User: The target is Protein CEBPZOS from Cucujiformia, or possibly one domain of it: MLIKNPKPAVRKWLKRGAVALFVIEGASFVGSYFLWYRVNTDRDTRKYLYQNYPSVLEAYYKIGETFDSQNQIRQIDLAYWNKES

The starting design is a 94-residue minibinder: SNAHKDLMSKTRLTTLIAILNNLIIILRHNLGSDSKAVKAFLVKHAKRIVSYGDIIVEGFEDDIDELSKENRALLEEVKENLKEIRRLIAEIEQ

Here is the predicted structure of the unmutated complex.
Amino acid sequence: MLIKNPKPAVRKWLKRGAVALFVIEGASFVGSYFLWYRVNTDRDTRKYLYQNYPSVLEAYYKIGETFDSQNQIRQIDLAYWNKES
Amino acid sequence: SNAHKDLMSKTRLTTLIAILNNLIIILRHNLGSDSKAVKAFLVKHAKRIVSYGDIIVEGFEDDIDELSKENRALLEEVKENLKEIRRLIAEIEQ
Repeated sequence: MLIKNPKPAVRKWLKRGAVALFVIEGASFVGSYFLWYRVNTDRDTRKYLYQNYPSVLEAYYKIGETFDSQNQIRQIDLAYWNKES
Repeated sequence: SNAHKDLMSKTRLTTLIAILNNLIIILRHNLGSDSKAVKAFLVKHAKRIVSYGDIIVEGFEDDIDELSKENRALLEEVKENLKEIRRLIAEIEQ
């Protein structure tokens, strides 16, 4: 008779948690990737970070250099900006 | 009211679709990556997002009678996106 129970409160709470986790992880991951993409492809964005949020730019350079020891974006950027000053 | 509930479901489903569409773009962009670390990182997060998505889809399907025709179509789009992400994960891992 009671083969199919009403959805218990625990199951409903689990579904709410799944929505929250999906949005938190999904939006954060997707947002972080496209933000990284903007920083990685746009020297003017990196110049803005150099002037206003230098620790963020330093973290970007360090992450790139950790994944690829031949990454020279830092050196190219600094040479470019030094000529502009 | 049914209109309010329908709008809330539509908002949740369209949000899921948007996030999943962008995850598909990210995975496709990185299919050819030589970096095992990048691939492992992407697959780890993609698998967790899919796992949460499966639970959410199950929740909508448990109450499918409460979904409008439009929201049922959106739910099918969510399911197709989850299927594509699984395919991309398998391609990255081979």

Where do they meet?

Model: Binder helices 1 and 2 lie along a helical stretch of the target, running from basic Arg11 and Lys15, past Phe22 and Glu25, to aromatic Phe29, Tyr33 and Phe34. All structures and outcomes here are computed, not measured by experiment.

User: If we swap in I25Q, does the binder hold onto the target any differently?

Model: Yes, it is predicted to lose hold. Ile25 on helix 1 grazes target Phe34, whereas glutamine makes no lasting contact. A polar amide probably suits that aromatic edge less well.

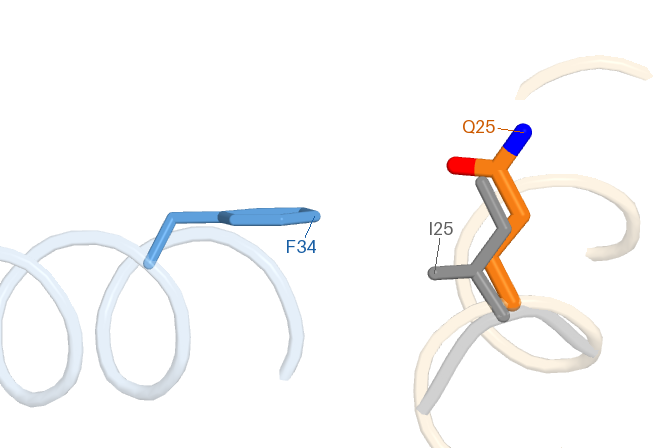
I25Q beside target Phe34, with the old side chain gray, the new one orange and target residues blue. Here and below, any dashes link polar atoms that lie close in one sampled model; the text follows the consensus of the predictions, so the two can differ.

User: Is binding lower or higher after G59E?

Model: Neither; predicted binding is essentially the same. On helix 2, glutamate rests against target Lys15, which glycine only brushes, but no salt bridge appears. Gly59 stays.

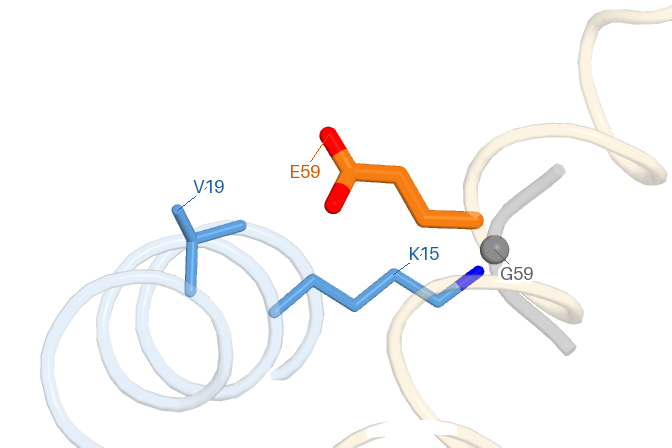
G59E with target Lys15 and Val19.

User: Quick sanity check on Y52W/E58Q/G59Q: gain, loss, or wash?

Model: A predicted loss, with no reliable placement of the binder. On helix 2, Tyr52 originally lies against target Leu21, Phe22 and Glu25, and Glu58 pairs with target Arg11. The larger ring or the missing charge could matter, but this trial cannot separate the replacements.

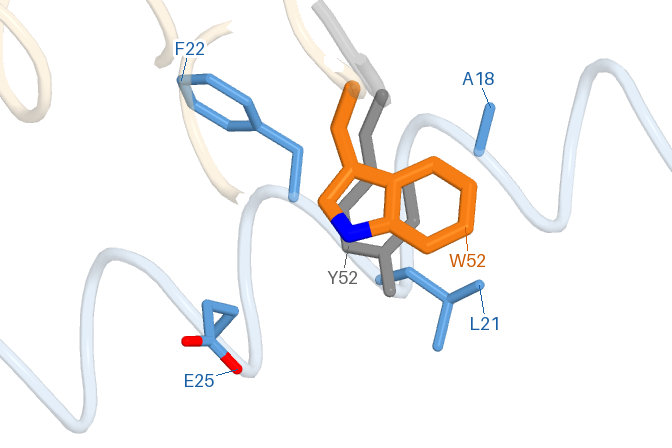
Y52W with target Ala18, Leu21, Phe22 and Glu25.

User: Does L23R change the binder's hold?

Model: Yes, the predicted hold is far weaker, and the pose becomes uncertain. Leu23 on helix 1 sits against target Phe29, so arginine probably pushes a charge into a hydrophobic part of the interface.

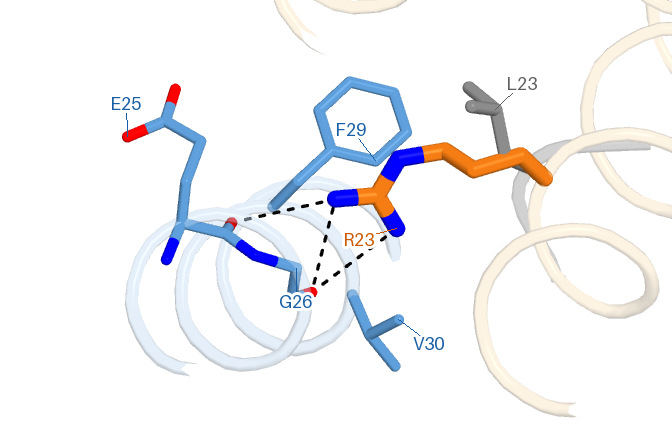
L23R with target Glu25, Gly26, Phe29 and Val30.

User: Is binding lower or higher after H29M/Y52V/I56L?

Model: Far lower, as modelled, and no trustworthy complex emerges. The replacements remove the histidine that hydrogen-bonds to target Tyr33 and reshape two helix 2 side chains touching target Phe22. Any of them could contribute.

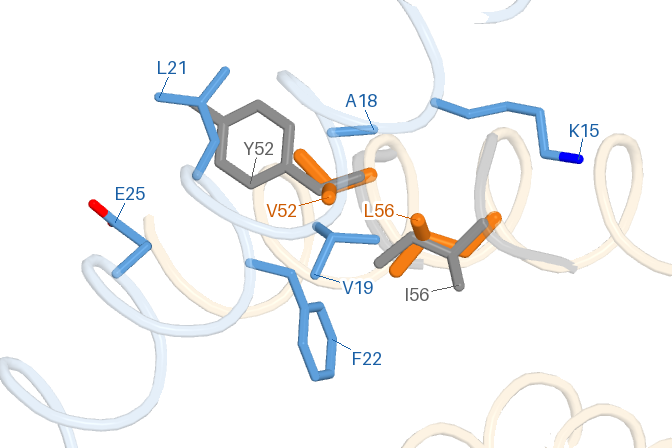
I56L and Y52V with target Ala18, Val19, Leu21, Phe22 and Glu25.

User: Is L16Y/R48A/I49F a gain, a loss, or a wash?

Model: A computed loss. Binder Tyr16 still meets target Phe22, and Phe49 additionally reaches target Phe29. However, target Glu25 loses its salt bridge with binder Arg48 and trades a hydrogen bond from binder His45 for one from Tyr52. The lost charge pairing may outweigh the added packing.

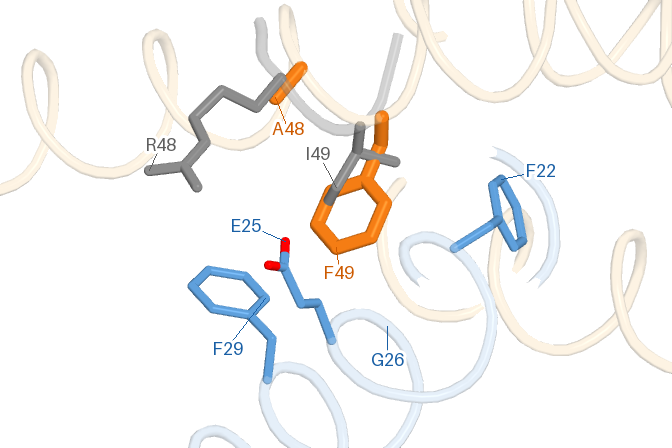
I49F and R48A with target Phe22, Glu25, Gly26 and Phe29.

User: With L20H/N22I/N30F, does the binder hold on any differently?

Model: Yes, it is expected to hold far less well, and its position is unclear. On helix 1, Leu20 originally touches target Phe22, Asn22 meets target Val30 and Phe34, and Asn30 hydrogen-bonds to target Tyr33. Histidine is more polar than leucine and phenylalanine cannot make that bond, though neither effect is isolated.

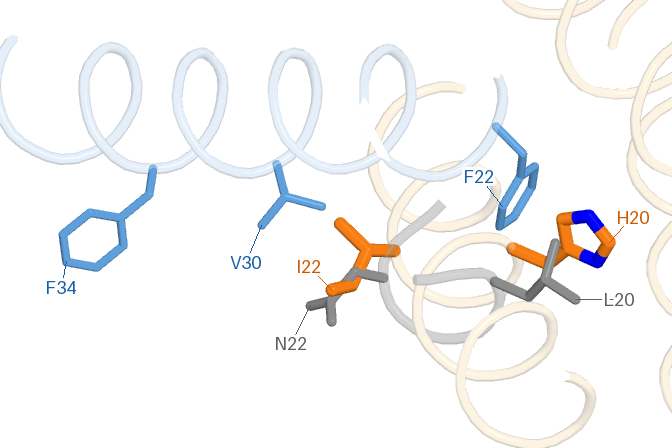
N22I and L20H with target Phe22, Val30 and Phe34.

User: Does binding go down or up with L23V/I26V/L42F?

Model: Far down in the prediction, with no dependable pose. All three original side chains converge on target Phe29. Shortening two on helix 1 while enlarging one on helix 2 plausibly spoils the fit around that ring.

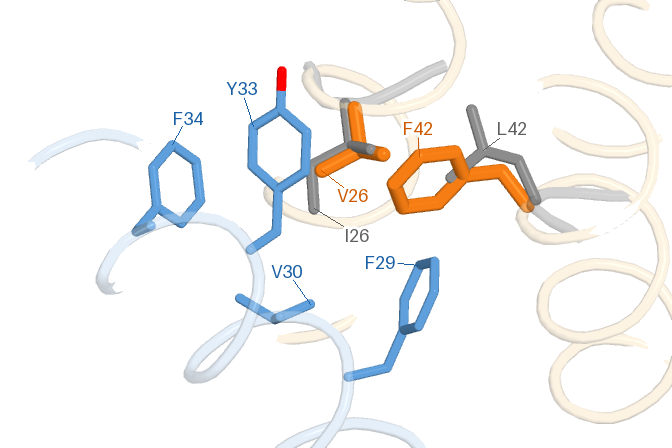
I26V and L42F laid onto the earlier design's pose, with target Phe29, Val30, Tyr33 and Phe34.

User: And L16F/I26A/E58L: gain, loss, or wash?

Model: A predicted wash. Binder Ala26 keeps target Tyr33 and Phe34 but gives up Phe29 and Val30, and Leu58 cannot pair with target Arg11. Binder Phe16 adds contact with target Val19, perhaps compensating. The start remains the best design so far.

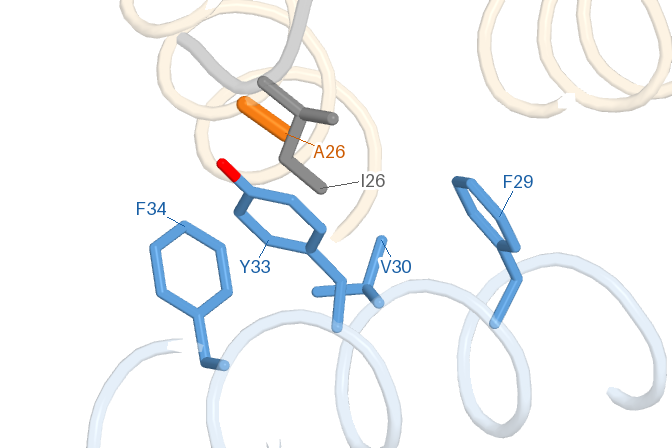
I26A with target Phe29, Val30, Tyr33 and Phe34.

User: If we swap in R12T, does the hold change?

Model: Yes, the binder is predicted to hold on better. Arg12 on helix 1 has no stable partner, while threonine nestles against target Val19. Binder Ile19 and Phe60 also pick up target Val23 and Lys15 respectively, although that lysine loses binder Ile55 and Asp62. A short, uncharged side chain with a methyl group probably suits this nonpolar patch. R12T is carried forward.

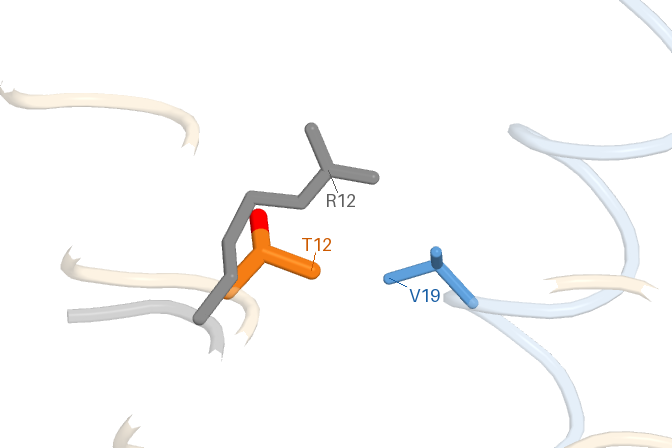
R12T with target Val19.

User: Is binding lower or higher after adding I26W/Y52W/I55W?

Model: Predicted binding is far lower, and the binder cannot be placed with confidence. Its Ile26, Tyr52 and Ile55 already fit against the target near Phe29, Phe22 and Ala18 respectively. Three tryptophans may be too bulky for helices lying this close.

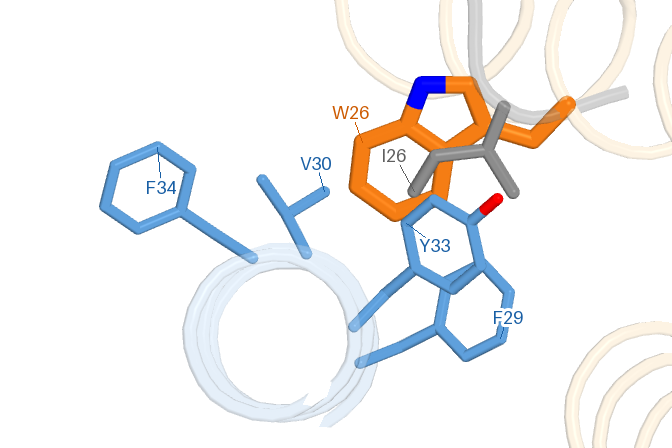
I26W with target Phe29, Val30, Tyr33 and Phe34.

User: Quick check on L42V/A46V/D62A: gain, loss, or wash?

Model: A predicted gain. On helix 2, Val42 touches target Tyr33 as well as Phe29, Val46 newly skims target Phe29, and Ala62 rests against target Arg11 in place of a salt bridge. Helix 1 gains contacts with target Val30, Phe34 and Tyr37, while binder His45 loses its hydrogen bond to target Glu25. The aromatic patch may seat more snugly, but no single replacement can take the credit. All three join R12T in the best design so far.

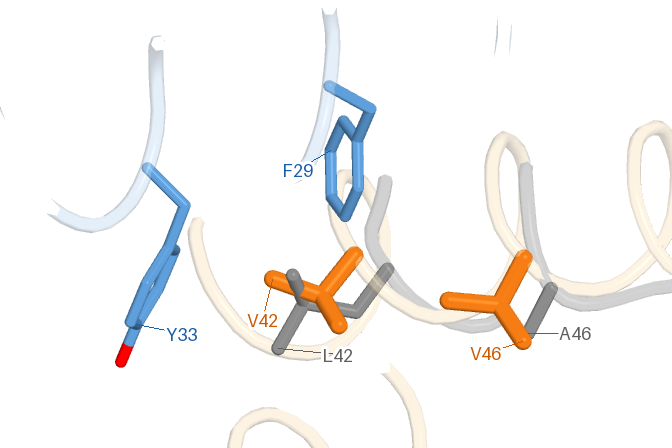
L42V and A46V with target Phe29 and Tyr33.

User: Does T14S/H45N/R86K make the binder hold on any differently?

Model: Not really; the prediction is much as before. On helix 2, Asn45 touches target Phe29 as histidine does. Positions 14 and 86, on helices 1 and 3, have no steady target partner either way. None is kept.

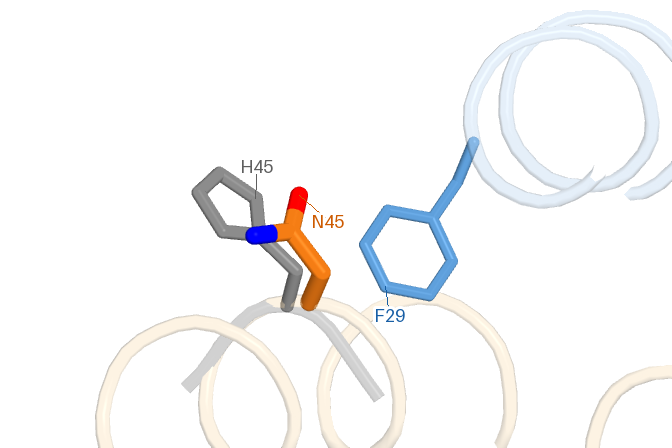
H45N with target Phe29.

User: Is binding lower or higher after L16Q?

Model: Neither, as computed. Glutamine on helix 1 preserves leucine's contact with target Phe22, perhaps through its methylene groups. Binder Asn22 gains target Phe34 while binder Ile19 loses target Val23. Leu16 stays.

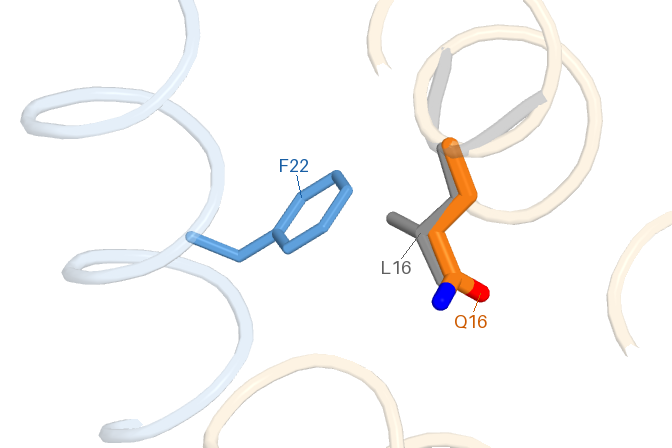
L16Q with target Phe22.

User: What about K5L/L16I/N22D: gain, loss, or wash?

Model: A modelled wash, so these helix 1 replacements are dropped. Position 5 stays off the interface, Ile16 still meets target Phe22, and Asp22 touches target Phe34 in addition to Val30, without evident benefit.

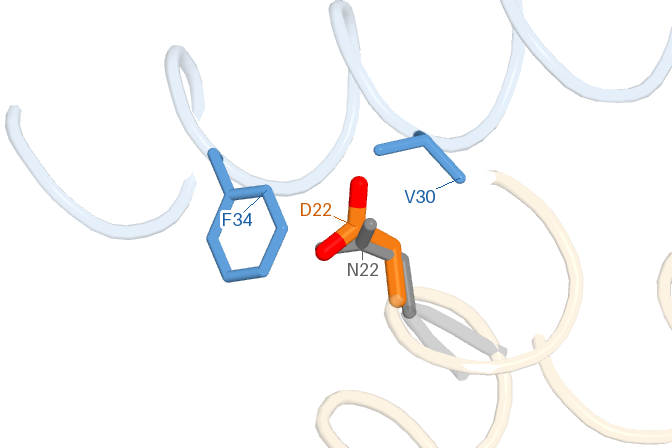
N22D with target Val30 and Phe34.

User: If we swap in F41I, is the hold any different?

Model: Not really, by the prediction. Ile41 on helix 2 keeps target Phe67 but no longer reaches Phe29, and binder Ala37 slips off Phe67. The contacts do not explain why this costs so little. Phe41 stays.

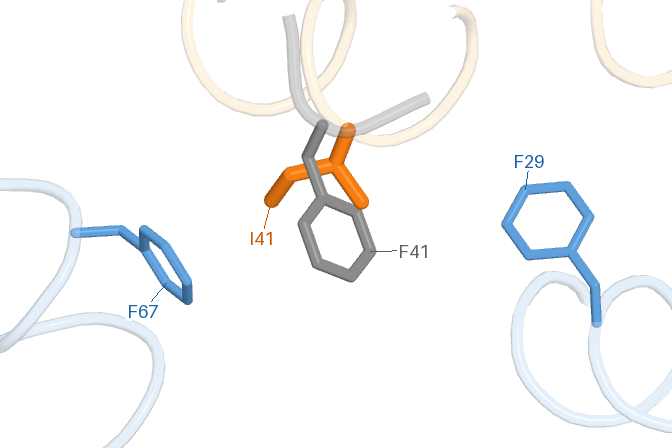
F41I with target Phe29 and Phe67.

User: Does A62G lower or raise binding?

Model: Neither; expected binding is about the same. Removing the methyl group on helix 2 leaves only a glancing touch on target Arg11, suggesting that this packing contributes little. Ala62 is retained.

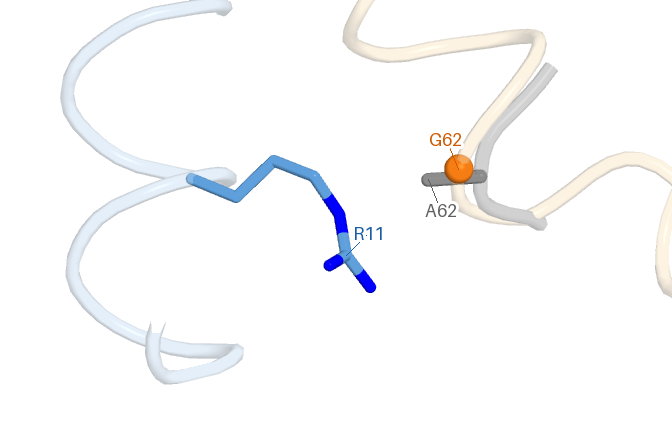
A62G with target Arg11.

User: Is V38N a gain, a loss, or a wash?

Model: A predicted loss. Neither side chain at this helix 2 position steadily touches the target, yet binder Ala37 and Phe41 both lose target Phe67, and Phe41 also loses target Phe29. Valine probably supports its neighbours in a way that polar asparagine, a poor helix former, cannot.

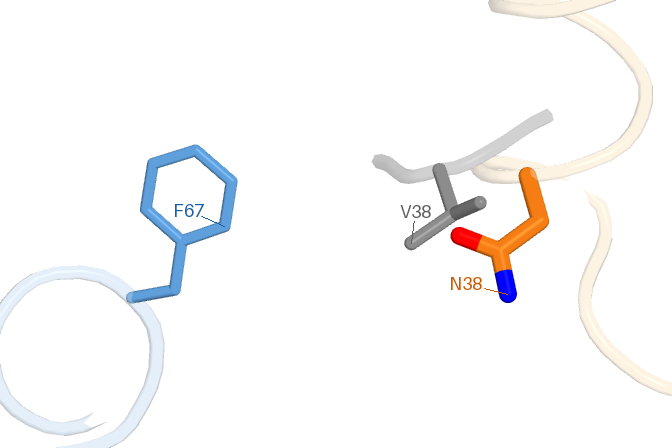
V38N with target Phe67.

User: Which design comes out best overall?

Model: The one carrying R12T/L42V/A46V/D62A. It is predicted to bind far better than the start, with a confidently modelled interface.

Its sequence is: SNAHKDLMSKTTLTTLIAILNNLIIILRHNLGSDSKAVKAFVVKHVKRIVSYGDIIVEGFEADIDELSKENRALLEEVKENLKEIRRLIAEIEQ

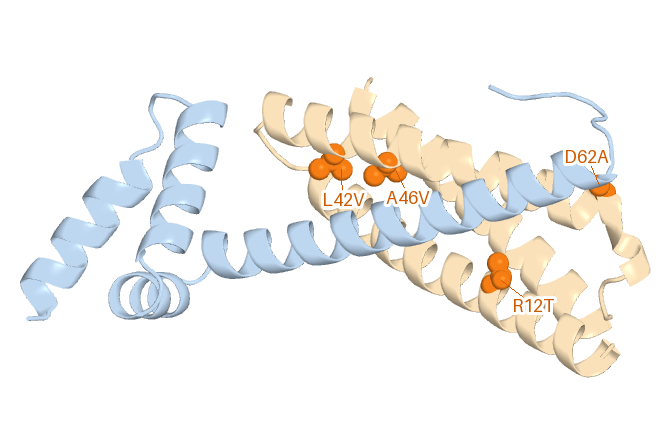
The whole final complex, with the target pale blue, the binder pale orange and side chains that differ from the start as orange spheres.

User: So what does this target want from a binder?

Model: The predictions favor a close-fitting hydrophobic face across two helices. Binder Ile19, Leu20, Ile49, Tyr52 and Ile56 surround target Phe22, while binder Leu23, Ile25, Ile26 and Val42 cover the target's aromatic patch from Phe29 to Phe34, apparently supported by binder Val38. Compact Thr12 suits target Val19. Among polar contacts, the best design keeps Arg48 paired with target Glu25 and Asn30 bonded to target Tyr33, though neither is tested alone.

Binder positions 16, 41, 59 and 62 tolerate some variation. The predictions argue against arginine at 12 or 23, polar amides at 25 or 38, several tryptophans at once, and broad reshaping of the side chains around target Phe22 and Phe29.